# Editing a minibinder against a streptococcal acetyltransferase

The starting design was a helical minibinder of 72 residues, modelled against ribosomal-protein-alanine acetyltransferase from Streptococcus (the sequence shown may be one domain of the protein).

Target sequence: MRFKYTDQSVKWENNGETIEIHIENIIFADFDKDKNVIFIGVGKNFIASDFYYYSIDGVLILQYHESTDIISWGYNKKHEIEIPNKESVSFYPNQKLILVIYRISSELTSVTEMKILDLYGNLIYQVKSPEGYTMVYVTDVLSNQIKVVCDAVIEENRDSYGRDCFHFLLDLDTGKWTKLGLAY

Starting binder: MLDDDERLIAAEMVIRRLLAAEGFSEDTITDLLFRFREAFGGIGNTAPLYFEARHFARSFIRDARRRARRNR

Folding the sequences together gives this model.
């Protein structure tokens, strides 16, 4: 698929048609081949604060903003949820899941939980961070397993070079975390 | 879709901007970009690297601030 973007538009071809989305202040845009969606981040100074998912037909599917507590999407009808203190939002249309990592308090930024929602907004799972770590963002969803990048929150969990970012695997059937290798 | 080099270049701009805004030297920025490319270069990426780049830079900044406080 031919795909390109500027700071003011995203453009691609689908079934011989050219589709163009006009949004100002685009920080990034890309076609996510595995999810078959267009993902757009909008903001200032290379920092995205507003995020949009579009179908390859040019229809807005899901959006969220760092400045609000609202995540909204379309699935047969419009859905909205309110989750304060969002750290990250991950949309997996093939698995029909929305995964939200959030800080449990605006004051304790090192303590996170994750809500996993279906596309009707129903809570499917709620999980705590691995002990001694905090969750930052989801990197993959495979069957009943979630791959998550986590930061160490205690010194003992850093390596000898001070590295503190690791991939973790969550097994949704057991609720158990497996620490994988360094994320970086 | 964007190719791997385009995704890496876009991600590196995020890192450069974040570190420059915090006052880090060009030598430090260049070293961090080299580390980022070692971690994410040469592997087929199917999605934008924005969150990876943002988190990578923020982690470095946090660690540098922690070290500075400890040395006081």
């Amino acid at each position: 698929m031919r795909f390109k973007y500027t700071d003011q538009s995203v453009k691609w071809e689908n079934n011989g048609e050219t589709i163009e989305i006009h949004i100002e202040n685009i920080i990034f845009a890309d076609f996510d081949k595995d999810k078959n969606v267009i993902f757009i981040g909008v903001g200032k100074n290379f920092i995205a604060s507003d995020f949009y998912y579009y179908s390859i037909d040019g229809v807005l599917i899901l959006q969220y903003h760092e400045s609000t507590d609202i995540i909204s999407w379309g699935y047969n009808k419009k859905h909205e949820i309110e989750i304060p203190n969002k750290e990250s939002v991950s949309f997996y249309p093939n698995q029909k899941l929305i995964l939200v990592i959030y800080r449990i308090s605006s004051e304790l930024t090192s303590v996170t939980e994750m809500k996993i929602l279906d596309l009707y907004g129903n809570l499917i799972y709620q999980v705590k961070s691995p002990e001694g770590y905090t969750m930052v963002y989801v990197t993959d969803v495979l069957s009943n397993q979630i791959k998550v990048v986590c930061d160490a929150v205690i010194e003992e969990n850093r390596d000898s070079y001070g590295r503190d970012c690791f991939h973790f695997l969550l097994d949704l059937d057991t609720g158990k975390w497996t620490k994988l290798g360094l994320a970086y | 879709m964007l190719d791997d080099d385009e995704r890496l270049i876009a991600a590196e701009m995020v890192i450069r901007r974040l570190l420059a805004a915090e006052g880090f030297s060009e030598d430090t920025i260049t070293d961090l970009l080299f580390r980022f490319r070692e971690a994410f270069g040469g592997i087929g990426n199917t999605a934008p690297l924005y969150f990876e780049a943002r988190h990578f830079a923020r982690s470095f900044i946090r660690d540098a601030r922690r070290r500075a406080r400890r040395n006081r």

The binder's third helix lay across the target's strands. Binder Tyr50 and Phe51 met a hydrophobic patch that included target Phe28, Phe39 and Phe51. Binder His55 sat among target Val136, Tyr137, Cys165 and Tyr184, hydrogen bonding to Asp151 and Tyr184. The first helix covered target Asn45, Phe46 and Ile47, and its Arg7 paired with target Asp30.

Every structure and outcome here was computed rather than measured, and reflects a model's in silico estimate of binding at the interface. Each variant was compared with the parent sequence, the best design up to that point. All edits were to the binder.

## 1. Arg7Glu + Asp63Glu

Arg7, in the first helix, formed a salt bridge with target Asp30 and a hydrogen bond to the backbone of target Phe31. Asp63, in the third, grazed target Gly162.

The variant ranked far lower and was discarded. Glu63 paired with target Arg158, though near the like-charged Asp164. Glu7 faced target Asp30, and binder Met1 lost its contacts. Turning an attraction into a repulsion probably did much of the damage.

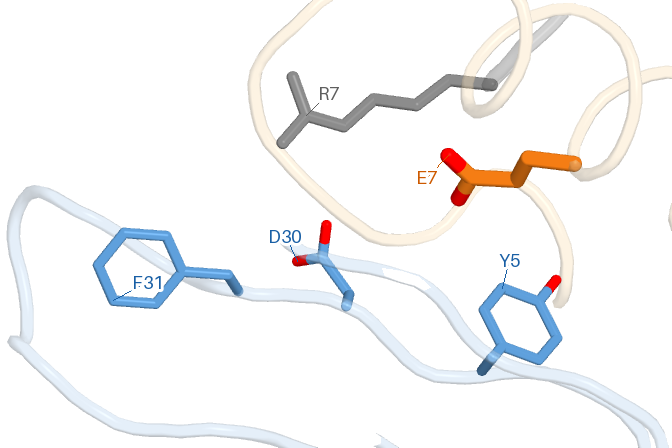
Arg7Glu near target Tyr5, Asp30 and Phe31, with the old side chain gray, the new one orange and target residues blue. The close-ups each come from a single predicted structure, whose polar contacts are dashed; only those that persist from model to model count as bonds in the text.

## 2. Arg17Gln + Phe40Leu

Arg17, in the first helix, rested on target Asn45 and Phe46, while the loop residue Phe40 lay against target Tyr184.

These edits were predicted to improve binding, and the variant became the parent sequence. In a shifted pose, Gln17 touched target Asn45 and Ile47, and Leu40 had no lasting contact. Binder Val14 now reached target Phe46 and Ile47, and binder Thr46 reached target Phe28. This added hydrophobic packing may explain the gain, although neither edit was tested alone.

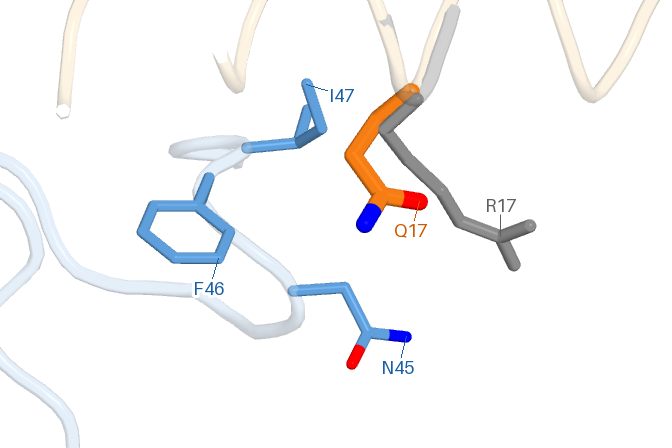
Arg17Gln near target Asn45, Phe46 and Ile47, with the old binder laid onto the new pose.

## 3. Met13Arg + Asp63Phe

Met13, in the first helix, lay on target Phe46. Asp63 now formed a salt bridge with target Arg158, close to Asp164.

The pair underperformed badly in silico and was dropped. Arg13 still met target Phe46, and Phe63 settled on target Tyr161 and Gly162. However, the salt bridge was gone and the binder moved, taking Val14 and Gln17 off target Ile47. The new aromatic contact apparently could not compensate.

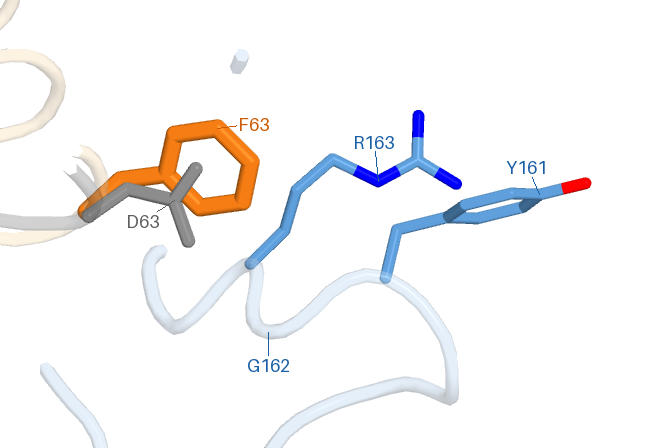
Asp63Phe near target Tyr161, Gly162 and Arg163, with the old binder laid onto the new pose.

## 4. Met13Phe + Arg69Lys

Met13 contacted target Phe46, and Arg69, late in the third helix, hydrogen bonded to target Thr109.

The variant ranked lower, so the parent sequence stayed. Phe13 kept the contact with target Phe46, but the shorter Lys69 found no steady partner. The pose changed and binder Val14 left target Phe46 and Ile47, which may have outweighed the contacts regained by binder Met1.

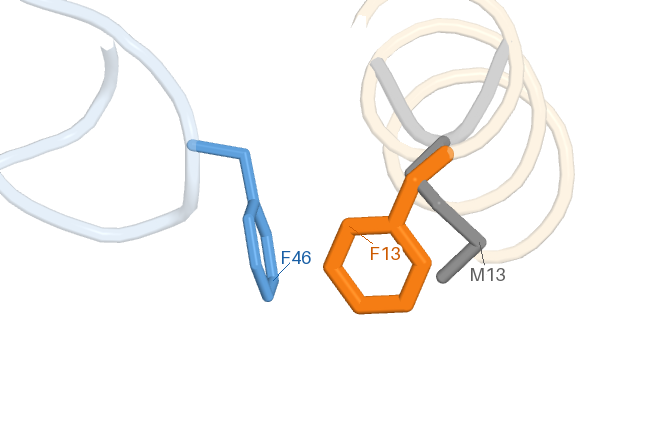
Met13Phe beside target Phe46, with the old binder laid onto the new pose.

## 5. Asn45Lys + Thr46Asn + Tyr50Trp + Ser59Met

The loop residue Asn45 brushed target Asp30 and Phe31. In the third helix, Thr46 touched target Phe28 and made a backbone hydrogen bond to Asp30; Tyr50 lay on target Ile27, Phe28 and Ala48, bonding to the Ala48 backbone; and Ser59 hydrogen bonded to target Asp151.

The set was predicted to impair binding severely and was rejected. Trp50 packed broadly and bonded to the backbone of target Phe46, while Met59 reached target Cys165 and Tyr184. Yet Lys45 had no stable contact, and Asn46 only grazed target Thr139. The larger side chains may have displaced the helix from its earlier hydrogen bonds.

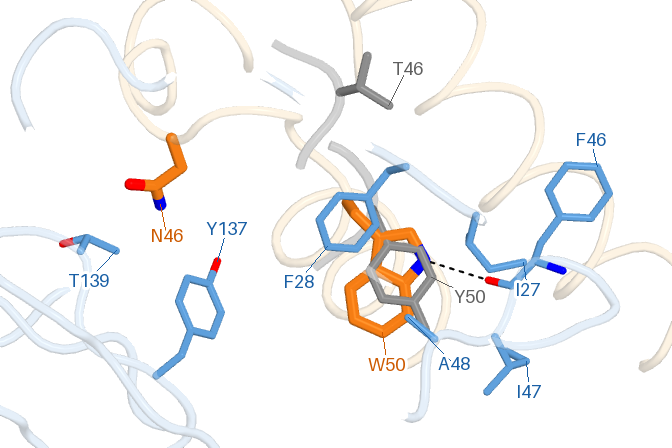
Tyr50Trp and Thr46Asn near target Ile27, Phe28, Phe46, Ile47, Ala48, Tyr137 and Thr139.

## 6. Leu2Arg + Gln17Phe + His55Gln + Phe56Tyr

Leu2, near the N-terminus, brushed target Tyr5, and Gln17 touched target Asn45 and Ile47. His55 filled its pocket, bonding to target Asp151 and Tyr184, and Phe56 leaned on that same tyrosine.

This variant ranked far below the parent sequence and was not kept. Arg2 and Phe17 made no steady contacts, while Tyr56 stayed on target Tyr184. Gln55 retained the bond to target Asp151 but lost Val136 and Tyr184, suggesting that an amide only partly replaces the histidine ring.

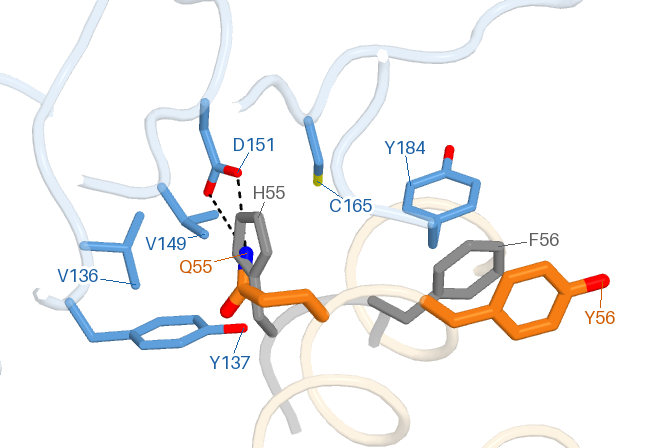
His55Gln and Phe56Tyr among target Val136, Tyr137, Val149, Asp151, Cys165 and Tyr184.

## 7. Val14Phe + Phe51Ser + Glu52Trp + His55Val

Val14 lay on target Phe46 and Ile47, and binder Phe51 on target Phe28, Phe39 and Phe51. Glu52 had a backbone hydrogen bond with target Tyr184, which His55 bridged to target Asp151.

Predicted binding fell sharply, and the edits were dropped. The model could not place this binder with confidence, so no new contacts could be read. Valine cannot make histidine's side-chain hydrogen bonds, but that was only one possible cause.

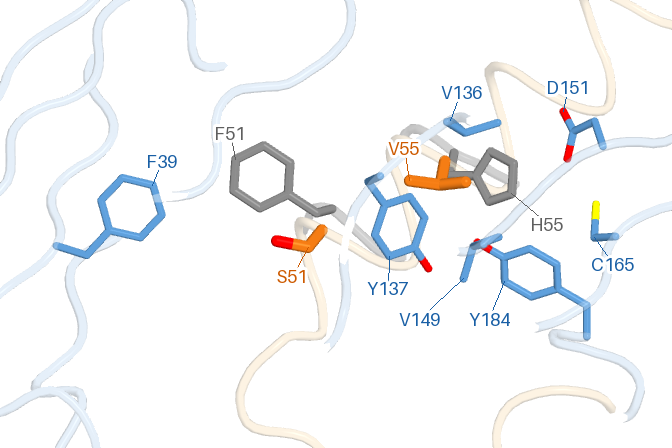
His55Val and Phe51Ser near target Phe39, Tyr137, Asp151 and Tyr184, with the variant laid onto the earlier design's pose.

## 8. Met1Phe + Leu18Lys + Phe51Gln + Arg62Met

Binder Met1 grazed target Phe3, Leu18 rested on target Ile47, and binder Phe51 occupied the aromatic patch. Arg62, in the third helix, paired with target Glu87 and touched Leu108.

The variant ranked much lower and was set aside. Again no reliable pose emerged. Removing a salt bridge while making two hydrophobic contact residues polar may have been too much at once.

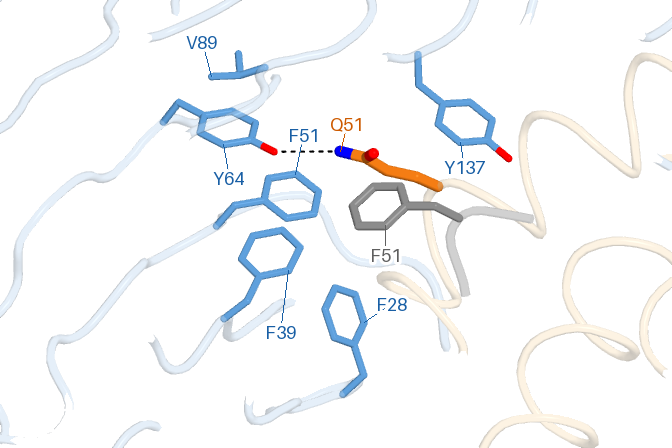
Phe51Gln near target Phe28, Phe39, Phe51, Tyr64, Val89 and Tyr137.

## 9. Met13Arg + Val14Ala + Ala47Arg + Glu52Asp

Met13 and Val14 covered target Phe46, with Val14 also on Ile47. Ala47, early in the third helix, nestled against target Phe28, Asp30 and Phe39, with a backbone hydrogen bond to Asp30. Glu52 had its backbone bond with target Tyr184.

The combination underperformed by a wide margin and was discarded. Arg13 kept target Phe46 and Ala14 kept only Ile47. Asp52 lost steady contact, and Arg47 merely brushed target Tyr184. A long, charged side chain probably did not fit where alanine had sat, which would explain the shifted pose.

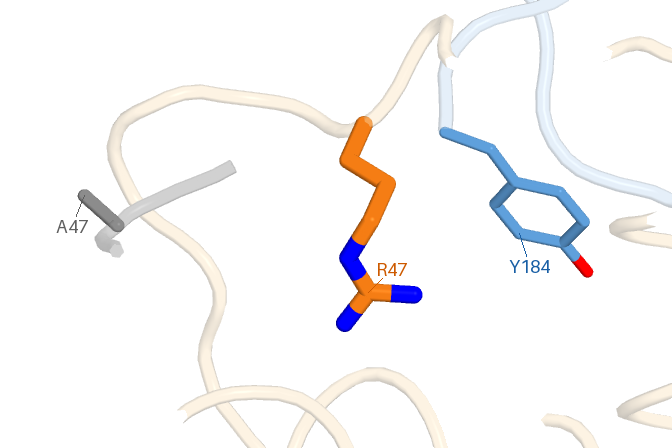
Ala47Arg near target Tyr184, with the old binder laid onto the new pose.

## 10. Ala39Leu + Glu52Phe + Arg58Tyr + Arg62Ala

Ala39, in the second helix, and Glu52 both contacted target Tyr184. Arg58 and Arg62 formed salt bridges with target Glu66 and Glu87, respectively.

A large loss of binding was predicted, leaving the parent sequence in place. Leu39 and Phe52 both packed against target Tyr184, but Tyr58 and Ala62 had no lasting partners. Hydrophobic contact seemed a poor exchange for charge pairing along this acidic flank.

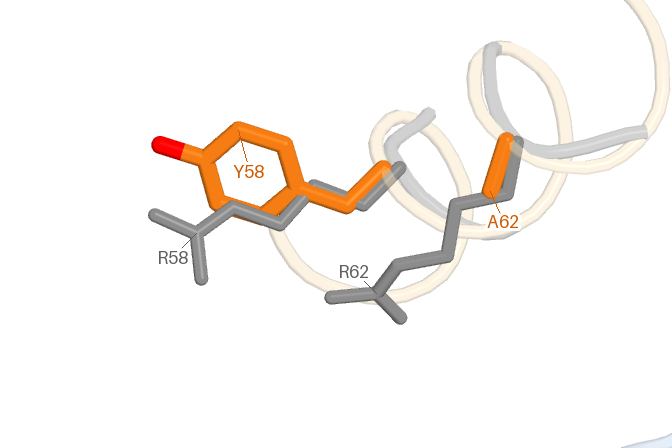
Arg62Ala and Arg58Tyr, with the old binder laid onto the new pose and no target residue close enough to draw.

## 11. Ala10Ile + Gln17Glu

Ala10, in the first helix, only just reached target Phe46. Gln17 lay against target Asn45 and Ile47.

This variant ranked lower and was not retained. Ile10 skimmed target Tyr5, Ile27, Phe28 and Phe46, while Glu17 traded target Ile47 for Phe46. Binder Val14 and Thr46 also lost contacts as the pose moved. A negative charge may suit this largely hydrophobic loop less well than a neutral amide.

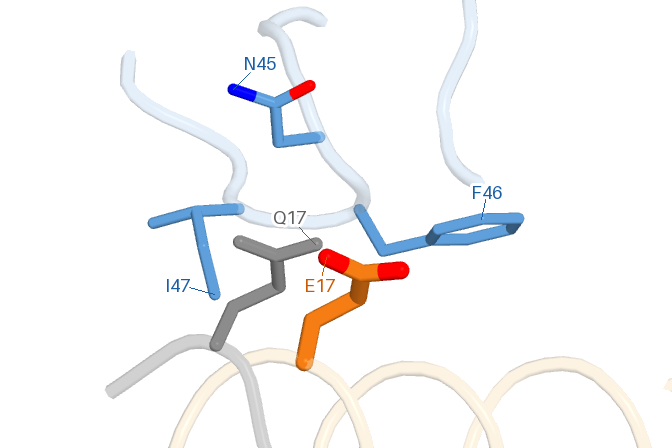
Gln17Glu near target Asn45, Phe46 and Ile47.

## 12. Phe51Gln + Ala68Gly

Binder Phe51 sat against target Phe28, Phe39 and Phe51, whereas Ala68, late in the third helix, had no regular target contact.

The edits were predicted to impair binding greatly and were dropped. Gln51 only grazed target Tyr137, and binder Thr46 and Ala47 came off target Phe28. In this setting, nothing seemed to replace the lost aromatic packing. Gly68 touched nothing, but glycine may also have weakened the helix.

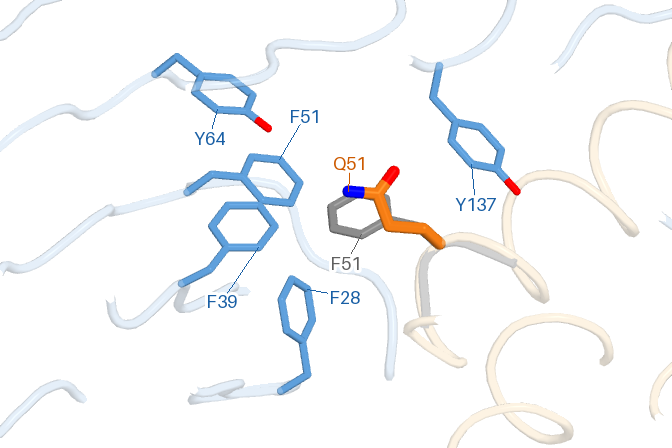
Phe51Gln near target Phe28, Phe39, Phe51, Tyr64 and Tyr137.

## 13. Leu18Tyr + Arg66Gln

Leu18, in the first helix, touched target Ile47. Arg66, in the third, lay along target Thr109 and Val153.

The parent sequence outperformed this variant in silico and was retained. Tyr18 stayed on target Ile47, but binder Val14 lost it, perhaps crowded out by the larger ring. Gln66 kept only target Thr109, and binder Thr46 lost its hold on target Phe28 and Asp30.

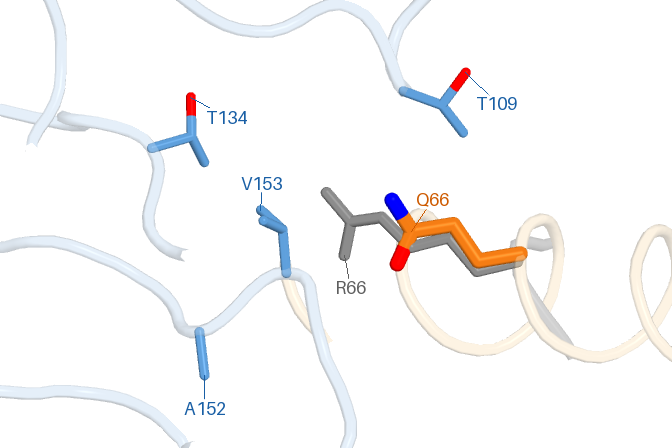
Arg66Gln near target Thr109, Thr134, Ala152 and Val153.

## 14. Met13Trp + Arg66Ile

Met13 rested on target Phe46, and Arg66 stretched to target Thr109 and Val153.

The result ranked far lower and was rejected. Trp13 still met target Phe46, but Ile66 made no steady contact. As in the Met13Phe variant, the binder shifted and Val14 left target Phe46 and Ile47. A bulky ring at position 13 may hold the first helix away from this loop.

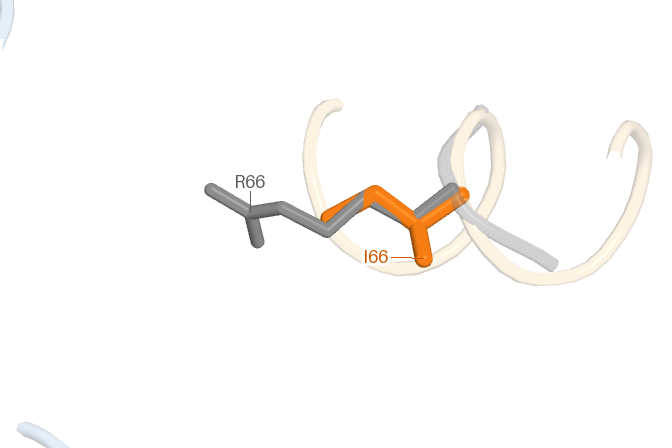
Arg66Ile, with the old binder laid onto the new pose and no target residue close enough to draw.

## 15. Leu40His + Phe51Gln + Arg69Ile + Arg70Ala

Leu40 and Arg70 had no steady partners. Binder Phe51 filled the aromatic patch, and Arg69 hydrogen bonded to target Thr109.

The variant underperformed in silico, and the parent sequence stood. Gln51 lay on target Tyr137 and bonded to the Val89 backbone, while the other new residues made no lasting contact. Glutamine could thus find partners here, but apparently not enough to offset the lost Thr109 bond and the retreat of binder Val14 and Gln17 from target Ile47.

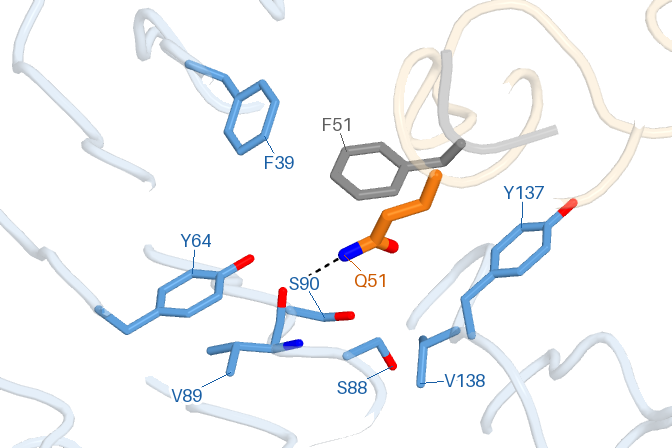
Phe51Gln near target Phe39, Tyr64, Ser88, Val89, Ser90, Tyr137 and Val138.

## 16. Ala10Ile + Met13Arg + Pro48Leu + Phe51Gln

Ala10 brushed target Phe46, on which Met13 rested. Pro48, early in the third helix, grazed target Asp30, and binder Phe51 occupied the aromatic patch.

This combination outperformed the parent sequence in silico and replaced it. In the shifted pose, Ile10 packed against target Phe28, Arg13 against Phe46, Leu48 against Tyr137 and Thr139, and Gln51 against Tyr137. Binder Met1 and Leu2 also gained contacts.

Every edit except Pro48Leu had already appeared in a lower-ranking variant. Leu48 may have supplied packing that made the loss of binder Phe51 affordable, helped by Ile10, but no variant isolated its effect.

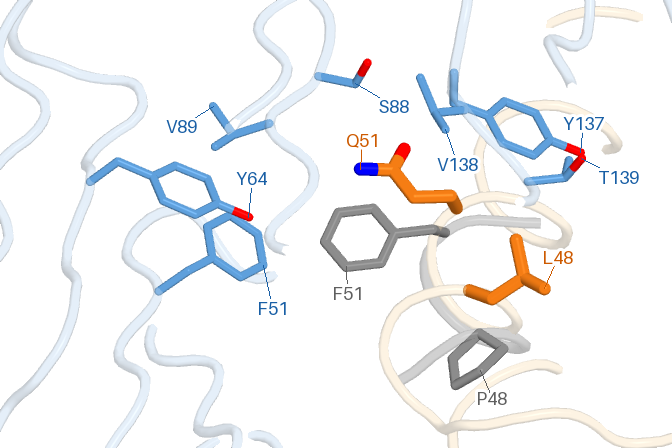
Phe51Gln and Pro48Leu near target Phe51, Tyr64, Val89, Tyr137 and Thr139.

## 17. Met1Trp + Arg7Ala

In the new parent sequence, Met1 lay on target Phe31 and Arg7 formed a salt bridge with target Asp30.

Binding was predicted to suffer greatly, and neither edit was kept. Trp1 moved to target Lys33, Ala7 had no steady contact, and binder Leu2 lost target Phe3. Together with the Arg7Glu variant, this suggested that the salt bridge helps to secure the binder's N-terminal end.

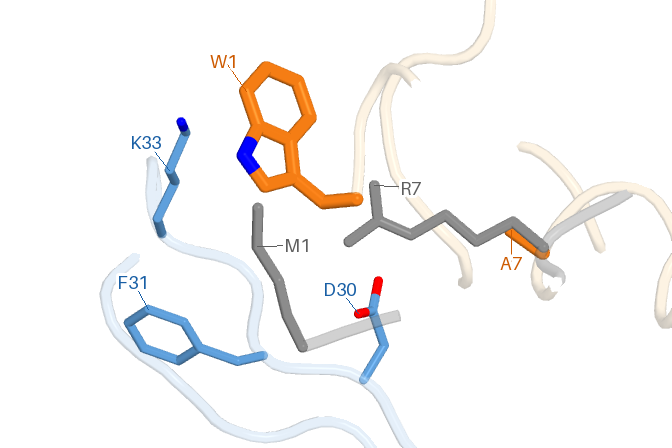
Met1Trp and Arg7Ala near target Asp30, Phe31 and Lys33, with the old binder laid onto the new pose.

## 18. Thr46Ile + Ser59Val

Thr46 touched target Phe28 and Asp30, hydrogen bonding to the latter. Ser59 now only skimmed target Asp151 and Cys165.

The variant ranked about level with the parent sequence, which was kept. Ile46 added target Phe39 but gave up the hydrogen bond, and Val59 packed against target Cys165. Binder Glu52 and Asp63 lost their bonds to target Tyr184 and Arg158, respectively, so the extra packing and the polar losses may have cancelled out.

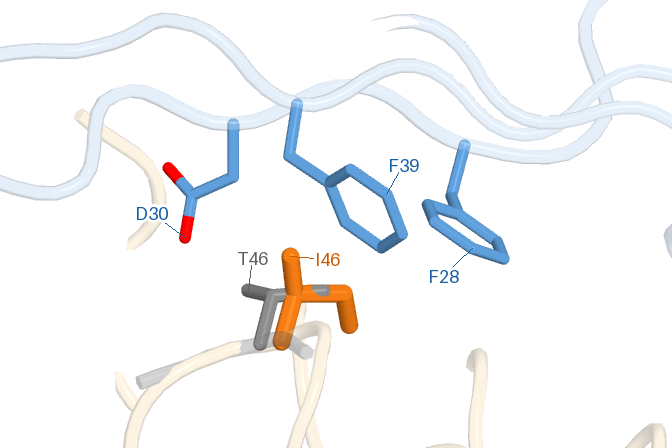
Thr46Ile near target Phe28, Asp30 and Phe39.

## The final design and what the target wants

The best design was variant 16, which carried Ala10Ile + Met13Arg + Arg17Gln + Phe40Leu + Pro48Leu + Phe51Gln. It ranked far above the starting design, with a confidently predicted interface.

Final binder: MLDDDERLIIAERVIRQLLAAEGFSEDTITDLLFRFREALGGIGNTALLYQEARHFARSFIRDARRRARRNR

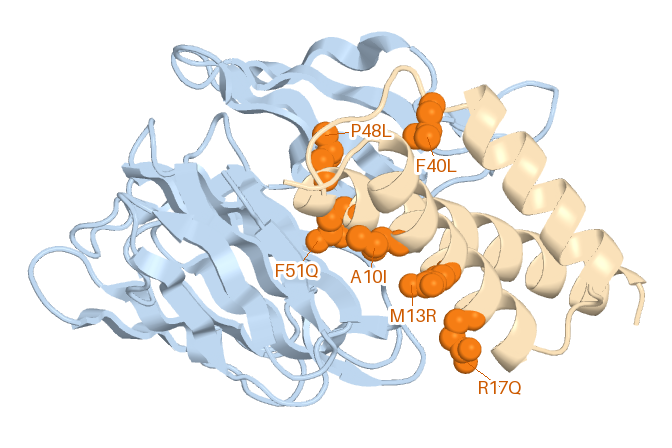
The whole final complex, with the target pale blue, the binder pale orange and side chains that differ from the start as orange spheres.

Because edits always came in groups, preferences at single positions are inferences. The predictions favor a third helix that combines close packing with specific polar contacts: threonine or isoleucine at binder position 46, a small residue at 47 against target Phe39, leucine at 48 on target Tyr137, and tyrosine at 50 on target Phe28. Histidine at 55 appears central, linking target Asp151 and Tyr184, with binder Phe56 alongside. Glutamine at 51 ranked higher only together with Ile10, Arg13 and Leu48.

In the first helix, the predictions favor aliphatic residues at 10, 14 and 18 against target Phe28 and Ile47, a flexible side chain at 13 over target Phe46, and a neutral amide at 17. Around this core they favor complementary charges: binder Arg7 with target Asp30, Arg54 with target Glu66, Arg62 with target Asp151 and Asp164, and Asp63 with target Arg158.

They disfavor an acid facing target Asp30, aromatic rings at binder position 13, a large charged residue at 47, and giving up salt bridges for hydrophobic bulk. A new contact seldom paid off in silico when it came with the loss of packing on target Phe28 or Ile47.